# Nanobody replacements against a pantoate--beta-alanine ligase-like protein

Target, a pantoate--beta-alanine ligase-like protein from Mesangiospermae: MSLPINKSLSIAKFAVQTGQVSCKELINSVMQEISESGGKIDYAEIEDQESLEAVEEIKKPIVFCIAAWFGKVRLIDDIEISV

Starting nanobody binder (numbered sequentially, like the target): EVQLQASGGGLVQAGGSLRLSCAASGRTSDIDIVAWFRQAPGKEREFVTAILTFSDLPSYTDSVKGRFTISRDNAKNTVYLEMNSLKPEDTAVYYCATMRVNSNFNALDESSYDYWGQGTQVTVSS

Predicted structure:
Amino acid sequence: MSLPINKSLSIAKFAVQTGQVSCKELINSVMQEISESGGKIDYAEIEDQESLEAVEEIKKPIVFCIAAWFGKVRLIDDIEISV
Amino acid sequence: EVQLQASGGGLVQAGGSLRLSCAASGRTSDIDIVAWFRQAPGKEREFVTAILTFSDLPSYTDSVKGRFTISRDNAKNTVYLEMNSLKPEDTAVYYCATMRVNSNFNALDESSYDYWGQGTQVTVSS
């Protein structure tokens, strides 16, 4: 079984391939998946890959960073997504 | 190992409909994405549609969007492709394929797919 945070990042990557461009909607979708897997979100952020500034729409390469608690364990991962 | 059986192809007139099936057996817990690709005579195999099995989220290539619908029956380990408003340019051998996701997957790239069915012929006459 894949780690829950890796699964959520895979959902995000697949969703971008279907044309999802709203960072808010993408973050909400990932947060919902982590919560359904038993995690508690610490942070979920999408930033421009070059400037590392927050973005509202996915029009350039981004980095999606997630940290979540699963019981006492804090998991952190990120994924780079090209559009 | 995963075994895939694609079926449901046939000959239809333009404007008609077909439903393809992709039945999976074996280590079905290793299936994260199920996709349909197609290969028309003399052309390279191309992505048509895919579905993410743990969220039922679909993806479609632009040329089939609105006409094709991918769905999944979890109880039967079977993915369906409903093809409506078929056109002669949809004529191809349709292949289902599956992958287990990793950090480098690309759902649109056939090289990311681990297992392939043998294909089913769809022929749309004018």

All structures and outcomes here are computational predictions, not assay measurements.

## Trial 1: P58T+N104S

Binder P58, in CDR2, only grazes target F14, and binder N104, in CDR3, only grazes target K13. With P58T+N104S in place, predicted binding stays about level. The new side chains are just as peripheral, which probably explains the tolerance. The starting design remains the reference.

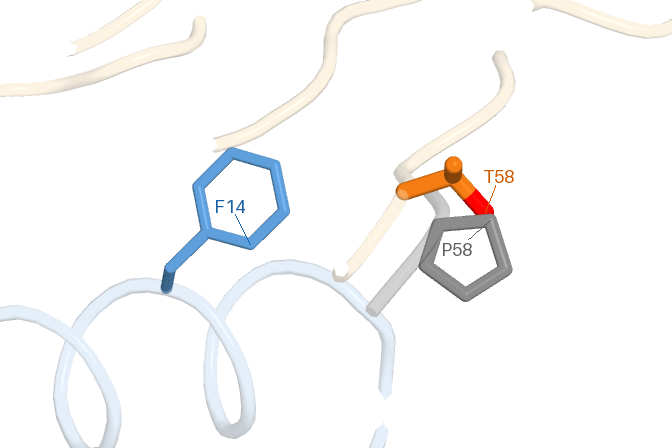
P58T beside target F14, with the old side chain gray, the new one orange and target residues blue. Dashes in these pictures mark polar contacts in a single prediction; a bond that most other predictions lack is treated as absent in the text.

## Trial 2: I33K+L57Y

Binder I33, in CDR1, and L57, in CDR2, both rest against target F14. Think of I33K+L57Y as a downgrade to predicted binding. The variant has no reliable placement on the target, so its contacts cannot be read. A charge beside the F14 ring or a bulkier residue at 57 could each be responsible. The reference stands.

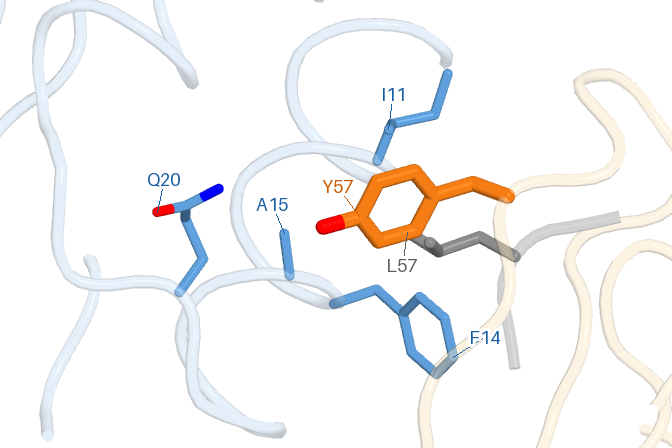
L57Y with target I11, F14, A15 and Q20.

## Trial 3: I51F+P58Y

Binder I51 and P58, both in CDR2, make only glancing contact with target F14. Introducing I51F+P58Y leaves the computed affinity essentially unchanged. Neither aromatic ring engages F14 any further, suggesting that extra bulk here misses the interface. Neither is kept.

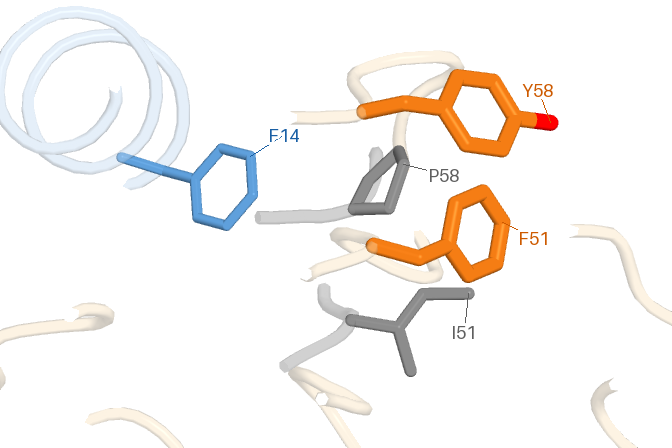
I51F+P58Y near target F14.

## Trial 4: L57V+F105H

Binder L57 lies against target F14. Binder F105, in CDR3, covers target S10 and K13 and forms a backbone hydrogen bond to K13. The likely effect of L57V+F105H is that binding gets weaker. The modelled arrangement becomes uncertain. Valine is shorter than leucine and histidine more polar than phenylalanine, so either could reduce hydrophobic burial. Both are dropped.

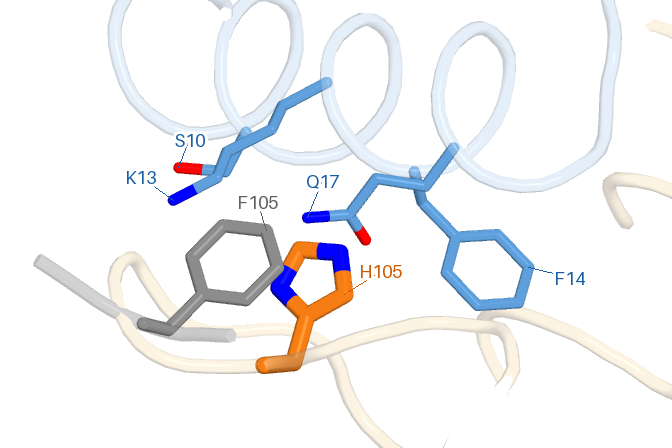
F105H with target S10, K13, F14 and Q17.

## Trial 5: F105L

This replacement removes the ring that binder F105 sets against target S10 and K13. With F105L in place, predicted binding holds roughly steady.

The binder shifts, however. L105 touches target S10 and F14, without the hydrogen bond to K13. Binder F47 reaches target T18, and binder S55 touches and hydrogen-bonds to target S29, while binder L57 and S59 leave F14. Gains and losses seem to cancel, and the reference keeps F105.

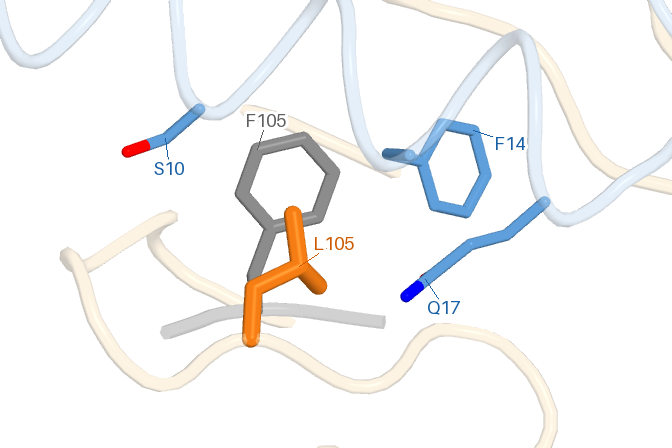
F105L with target S10, F14 and Q17, the old binder laid onto the new pose.

## Trial 6: A107H

Binder A107, in CDR3, touches target F14 with nothing more than a methyl side chain. Think of A107H as an upgrade to predicted binding.

H107 keeps F14, extends to target Q17 and T18, and hydrogen-bonds to Q17 through both backbone and side chain. Histidine plausibly suits this spot, where an aromatic residue adjoins polar ones on the target helix, because its ring can both pack and hydrogen-bond. This variant becomes the reference.

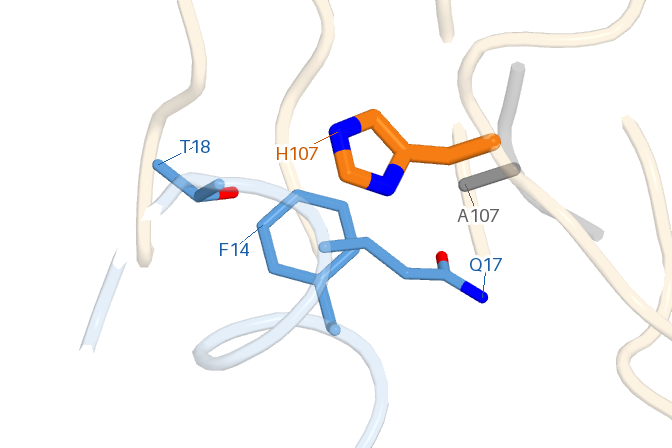
A107H with target F14, Q17 and T18.

## Trial 7: P58L+H107L

Binder P58 skims target F14 and T18, while binder H107 contacts F14, Q17 and T18 and hydrogen-bonds to Q17. Introducing P58L+H107L decreases the computed affinity.

L58 stays peripheral. L107 retains F14, Q17 and the backbone bond, but loses T18 and the side-chain bond to Q17. Binder S59 also loses a hydrogen bond to target T18. The missing polar contacts are a plausible cause, though neither replacement is isolated. The reference stands.

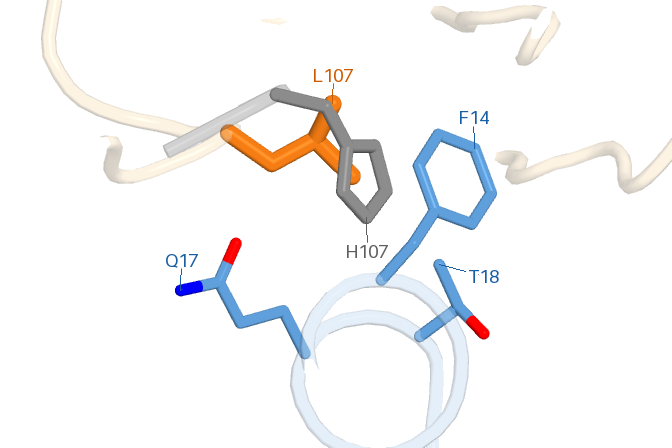
H107L with target F14, Q17 and T18.

## Trial 8: I33L+L57Y

Binder I33 sits against target F14, and binder L57 against F14 and A15. The likely effect of I33L+L57Y is that binding gets much weaker. No dependable docking emerges. Tyrosine at 57 is shared with trial 2 and may fit poorly, but position 33 changes both times and could be equally sensitive to shape. Both are dropped.

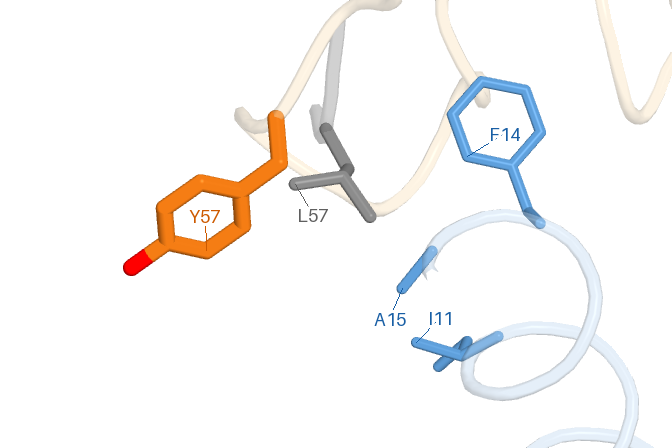
L57Y with target I11, F14 and A15, the variant laid onto the earlier design's pose.

## Trial 9: F105W

In the reference, binder F105 touches target S10, K13 and F14, with a backbone hydrogen bond to Q17. With F105W in place, predicted binding stays about level. W105 covers the same residues, but its backbone bond goes to K13, and binder S103 loses its own backbone bond to K13. The larger ring apparently fits without adding anything, so F105 stays.

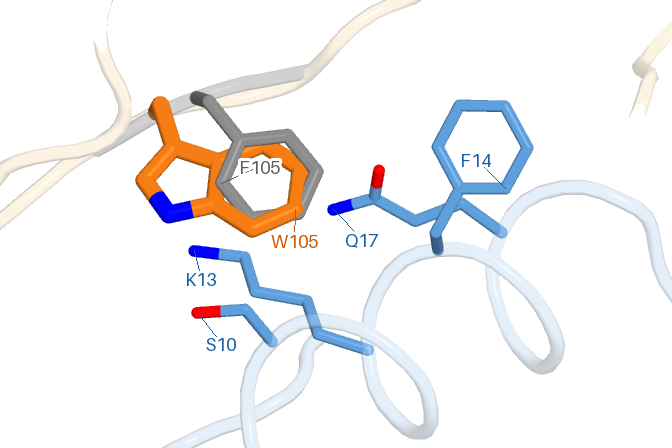
F105W with target S10, K13, F14 and Q17.

## Trial 10: L52I+P58L

Binder L52, in CDR2, lies against target I11 and F14, while binder P58 brushes F14 and T18. Think of L52I+P58L as an upgrade to predicted binding.

Both positions keep their partners. Binder L57 gains target I11, and binder S59 loses its hydrogen bond to target T18. Isoleucine's different branching, or the removal of proline's backbone constraint, may settle CDR2 more snugly on the hydrophobic face of the helix. This trial cannot divide the credit, and both enter the reference.

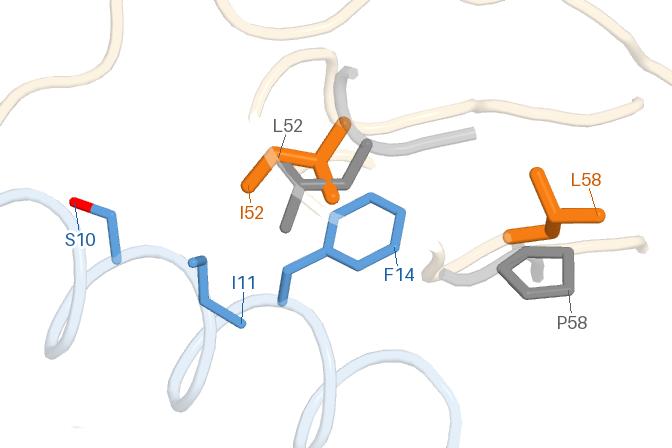
L52I+P58L with target S10, I11 and F14.

## Trial 11: F105W+D114N

Binder F105 now contacts target S10, K13 and Q17, with a backbone hydrogen bond to Q17. Binder D114, in CDR3, has no persistent target contact. Introducing F105W+D114N leaves the computed affinity about the same.

W105 adds target F14 and a backbone bond to K13, while binder S103 again loses its bond to K13, which looks like an even trade. N114 stays off the interface. Neither is kept.

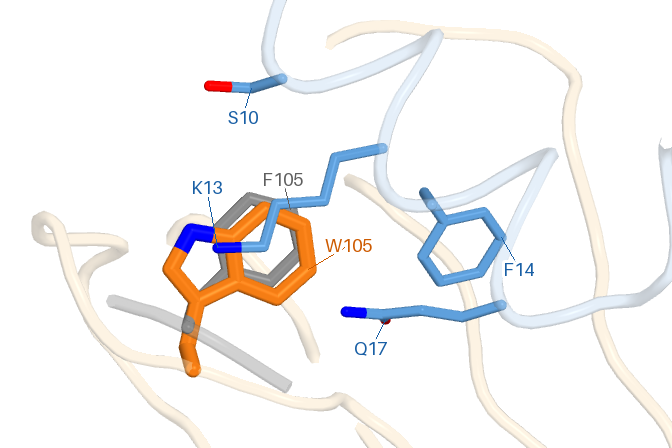
F105W with target S10, K13, F14 and Q17.

## Trial 12: I52F+F105W

Binder I52 meets target I11 and F14, and binder F105 meets S10, K13 and Q17. The likely effect of I52F+F105W is that binding gets much weaker.

F52 adds target S10, and W105 adds F14 while its backbone bond moves from Q17 to K13. Elsewhere, binder A50 loses target F14, binder L57 loses target A15, and binder S103 loses its bond to target K13. Since F105W is tolerated in trials 9 and 11, crowding by F52, alone or together with W105, is the likelier explanation. The reference stands.

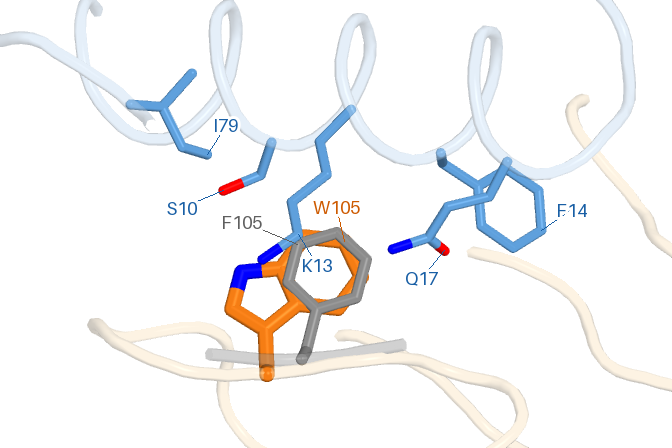
F105W with target S10, K13, F14, Q17 and I79.

## Trial 13: I51L+S111R

Binder I51 is at the fringe of target F14, and binder S111, in CDR3, makes no lasting target contact. With I51L+S111R in place, predicted binding rises. L51 remains marginal and R111 finds no steady partner, so the contacts do not explain the gain. Both are carried into the reference.

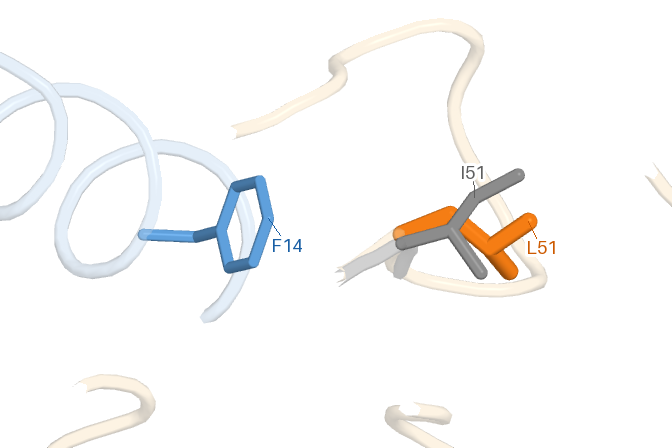
I51L near target F14.

## Trial 14: I52L+L58F

Binder I52 rests on target I11 and F14, while binder L58 skims F14 and T18. Think of I52L+L58F as a downgrade to predicted binding. Both positions keep their partners, and binder F105 even gains a backbone hydrogen bond to target K13. The contacts leave the decline unexplained, and both replacements are dropped.

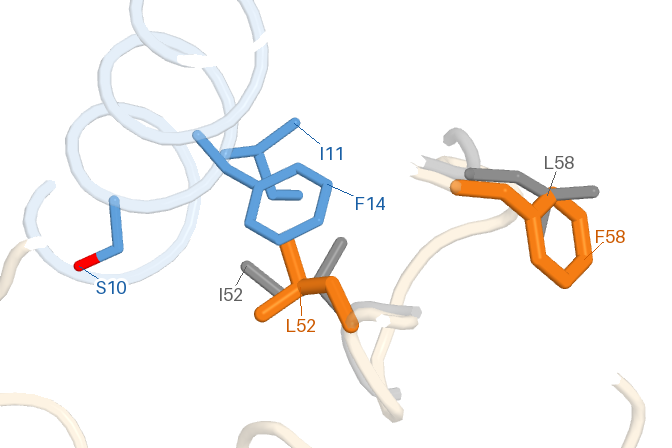
I52L+L58F with target S10, I11 and F14.

## Trial 15: S55T+L57R

In CDR2, binder S55 touches target I11, and binder L57 spans I11, F14 and A15. Introducing S55T+L57R sharply decreases the computed affinity. The binder can no longer be placed with confidence. A long, charged arginine is probably a poor match for this nonpolar patch, though threonine's added methyl may also interfere. The reference stands.

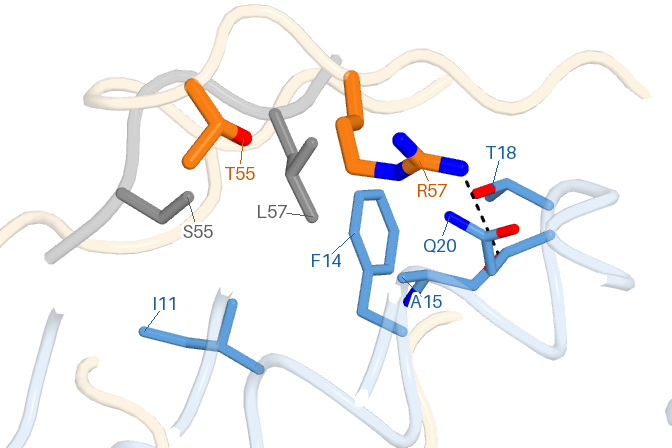
S55T+L57R with target I11, F14, A15, T18 and Q20.

## Trial 16: L57F

Here the only change is to binder L57, which bridges target I11, F14 and A15. The likely effect of L57F is that binding gets weaker. F57 keeps F14 and A15 but exchanges I11 for T18. Hydrophobicity alone seems insufficient: leucine's size and branching probably fit best, consistent with the declines in pairs containing tyrosine, valine or arginine here. L57 stays.

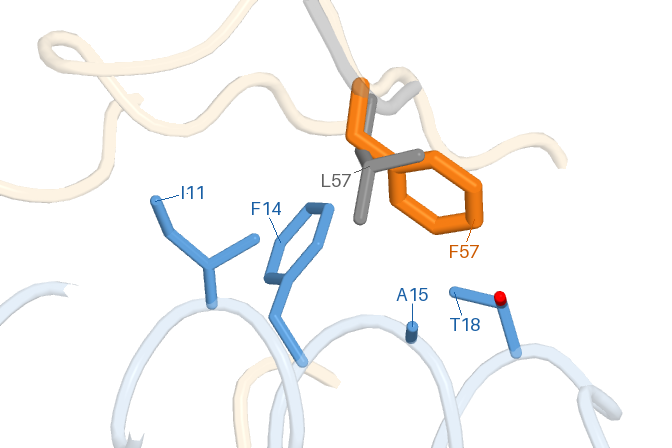
L57F with target I11, F14, A15 and T18.

## Trial 17: I33V+F54Q

Binder I33 contacts target F14, and binder F54, in CDR2, covers target K7, S10 and I11. With I33V+F54Q in place, predicted binding falls steeply. The model finds no trustworthy arrangement. Valine removes a carbon beside F14 and glutamine removes the aromatic cover over I11, so either may undermine the hydrophobic contact. Neither is kept.

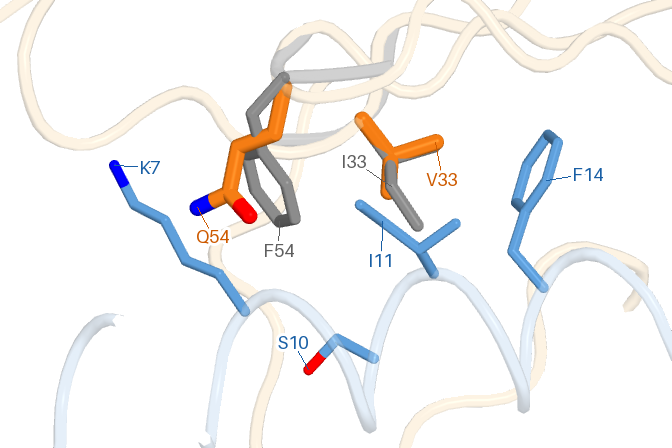
I33V+F54Q with target K7, S10, I11 and F14, the variant laid onto the earlier design's pose.

## Trial 18: H107F

Binder H107 lies against target F14, Q17 and T18, with backbone and side-chain hydrogen bonds to Q17. Think of H107F as a downgrade to predicted binding.

F107 keeps those neighbors and the backbone bond, but its ring cannot form the side-chain bond. Binder L57 also loses target I11, and binder S59 loses target F14 and T18. Together with the alanine and leucine results, this suggests that histidine's polar nitrogens matter as well as its bulk. H107 stays.

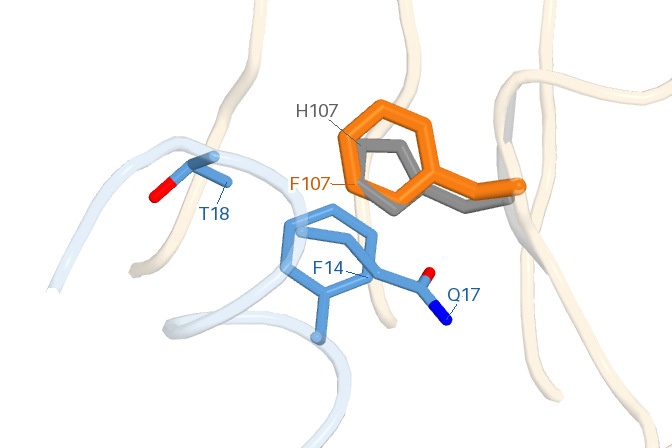
H107F with target F14, Q17 and T18.

## Trial 19: I52L

Binder I52, against target I11 and F14, returns to its starting identity with nothing else changed. Introducing I52L decreases the computed affinity. L52 touches the same residues, so the difference presumably lies in finer details of shape. This isolates a preference for isoleucine, which likely contributes to the outcomes of trials 10 and 14. The reference stands.

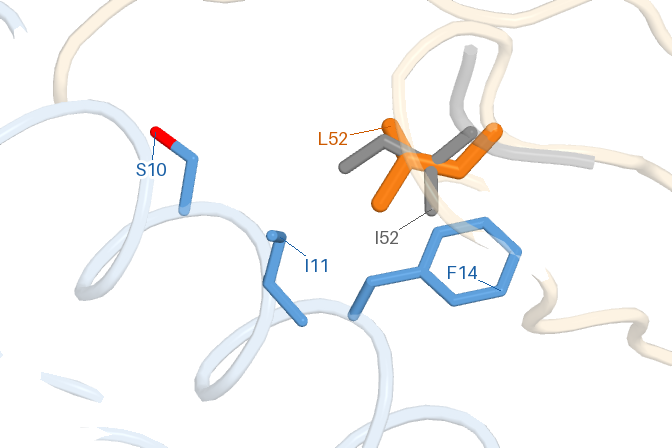
I52L with target S10, I11 and F14.

## The final design

The best design is the reference from trial 13, carrying I51L+L52I+P58L+A107H+S111R. Its predicted binding is far better than the starting design's, and its modelled interface is moderately confident.

Final sequence: EVQLQASGGGLVQAGGSLRLSCAASGRTSDIDIVAWFRQAPGKEREFVTALITFSDLLSYTDSVKGRFTISRDNAKNTVYLEMNSLKPEDTAVYYCATMRVNSNFNHLDERSYDYWGQGTQVTVSS

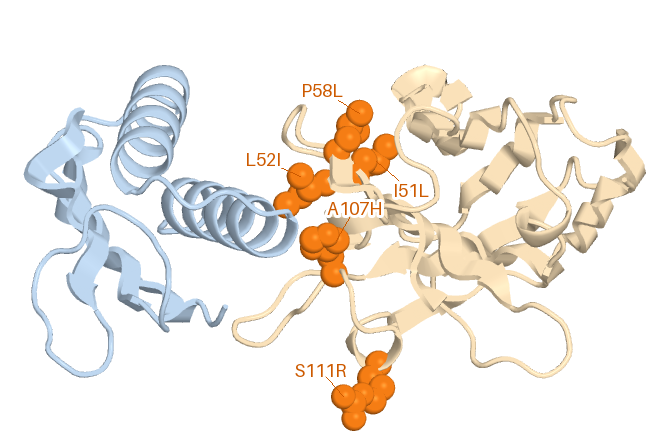
The whole final complex, with the target pale blue, the binder pale orange and side chains that differ from the start as orange spheres.

## What this target wants

The predictions favor a close hydrophobic fit along the target's helical surface from K7 to T18, centered on I11 and F14. Binder I33, A50, I52, L57 and S59 gather around target F14, while binder I52, F54, S55 and L57 cover target I11. Branched aliphatic side chains do best at 52 and 57, specifically isoleucine and leucine respectively. I33 and F54 are worth retaining, although they are only ever replaced in pairs.

Toward target Q17, the predictions favor histidine at binder 107, which combines packing with hydrogen bonding. Binder N106 also touches Q17, and binder S103 makes a backbone bond to target K13. Binder 105 accepts several large hydrophobic residues: tryptophan matches phenylalanine, as does leucine with a shifted pose. Binder 51, 58 and 111 make little or no contact, so their individual roles remain unresolved.

The predictions argue against a purely nonpolar residue at binder 107 and an aromatic ring at 57. Less certainly, because the evidence comes from paired replacements, they disfavor extra bulk at 52 and charged or polar replacements at 33, 54 and 57.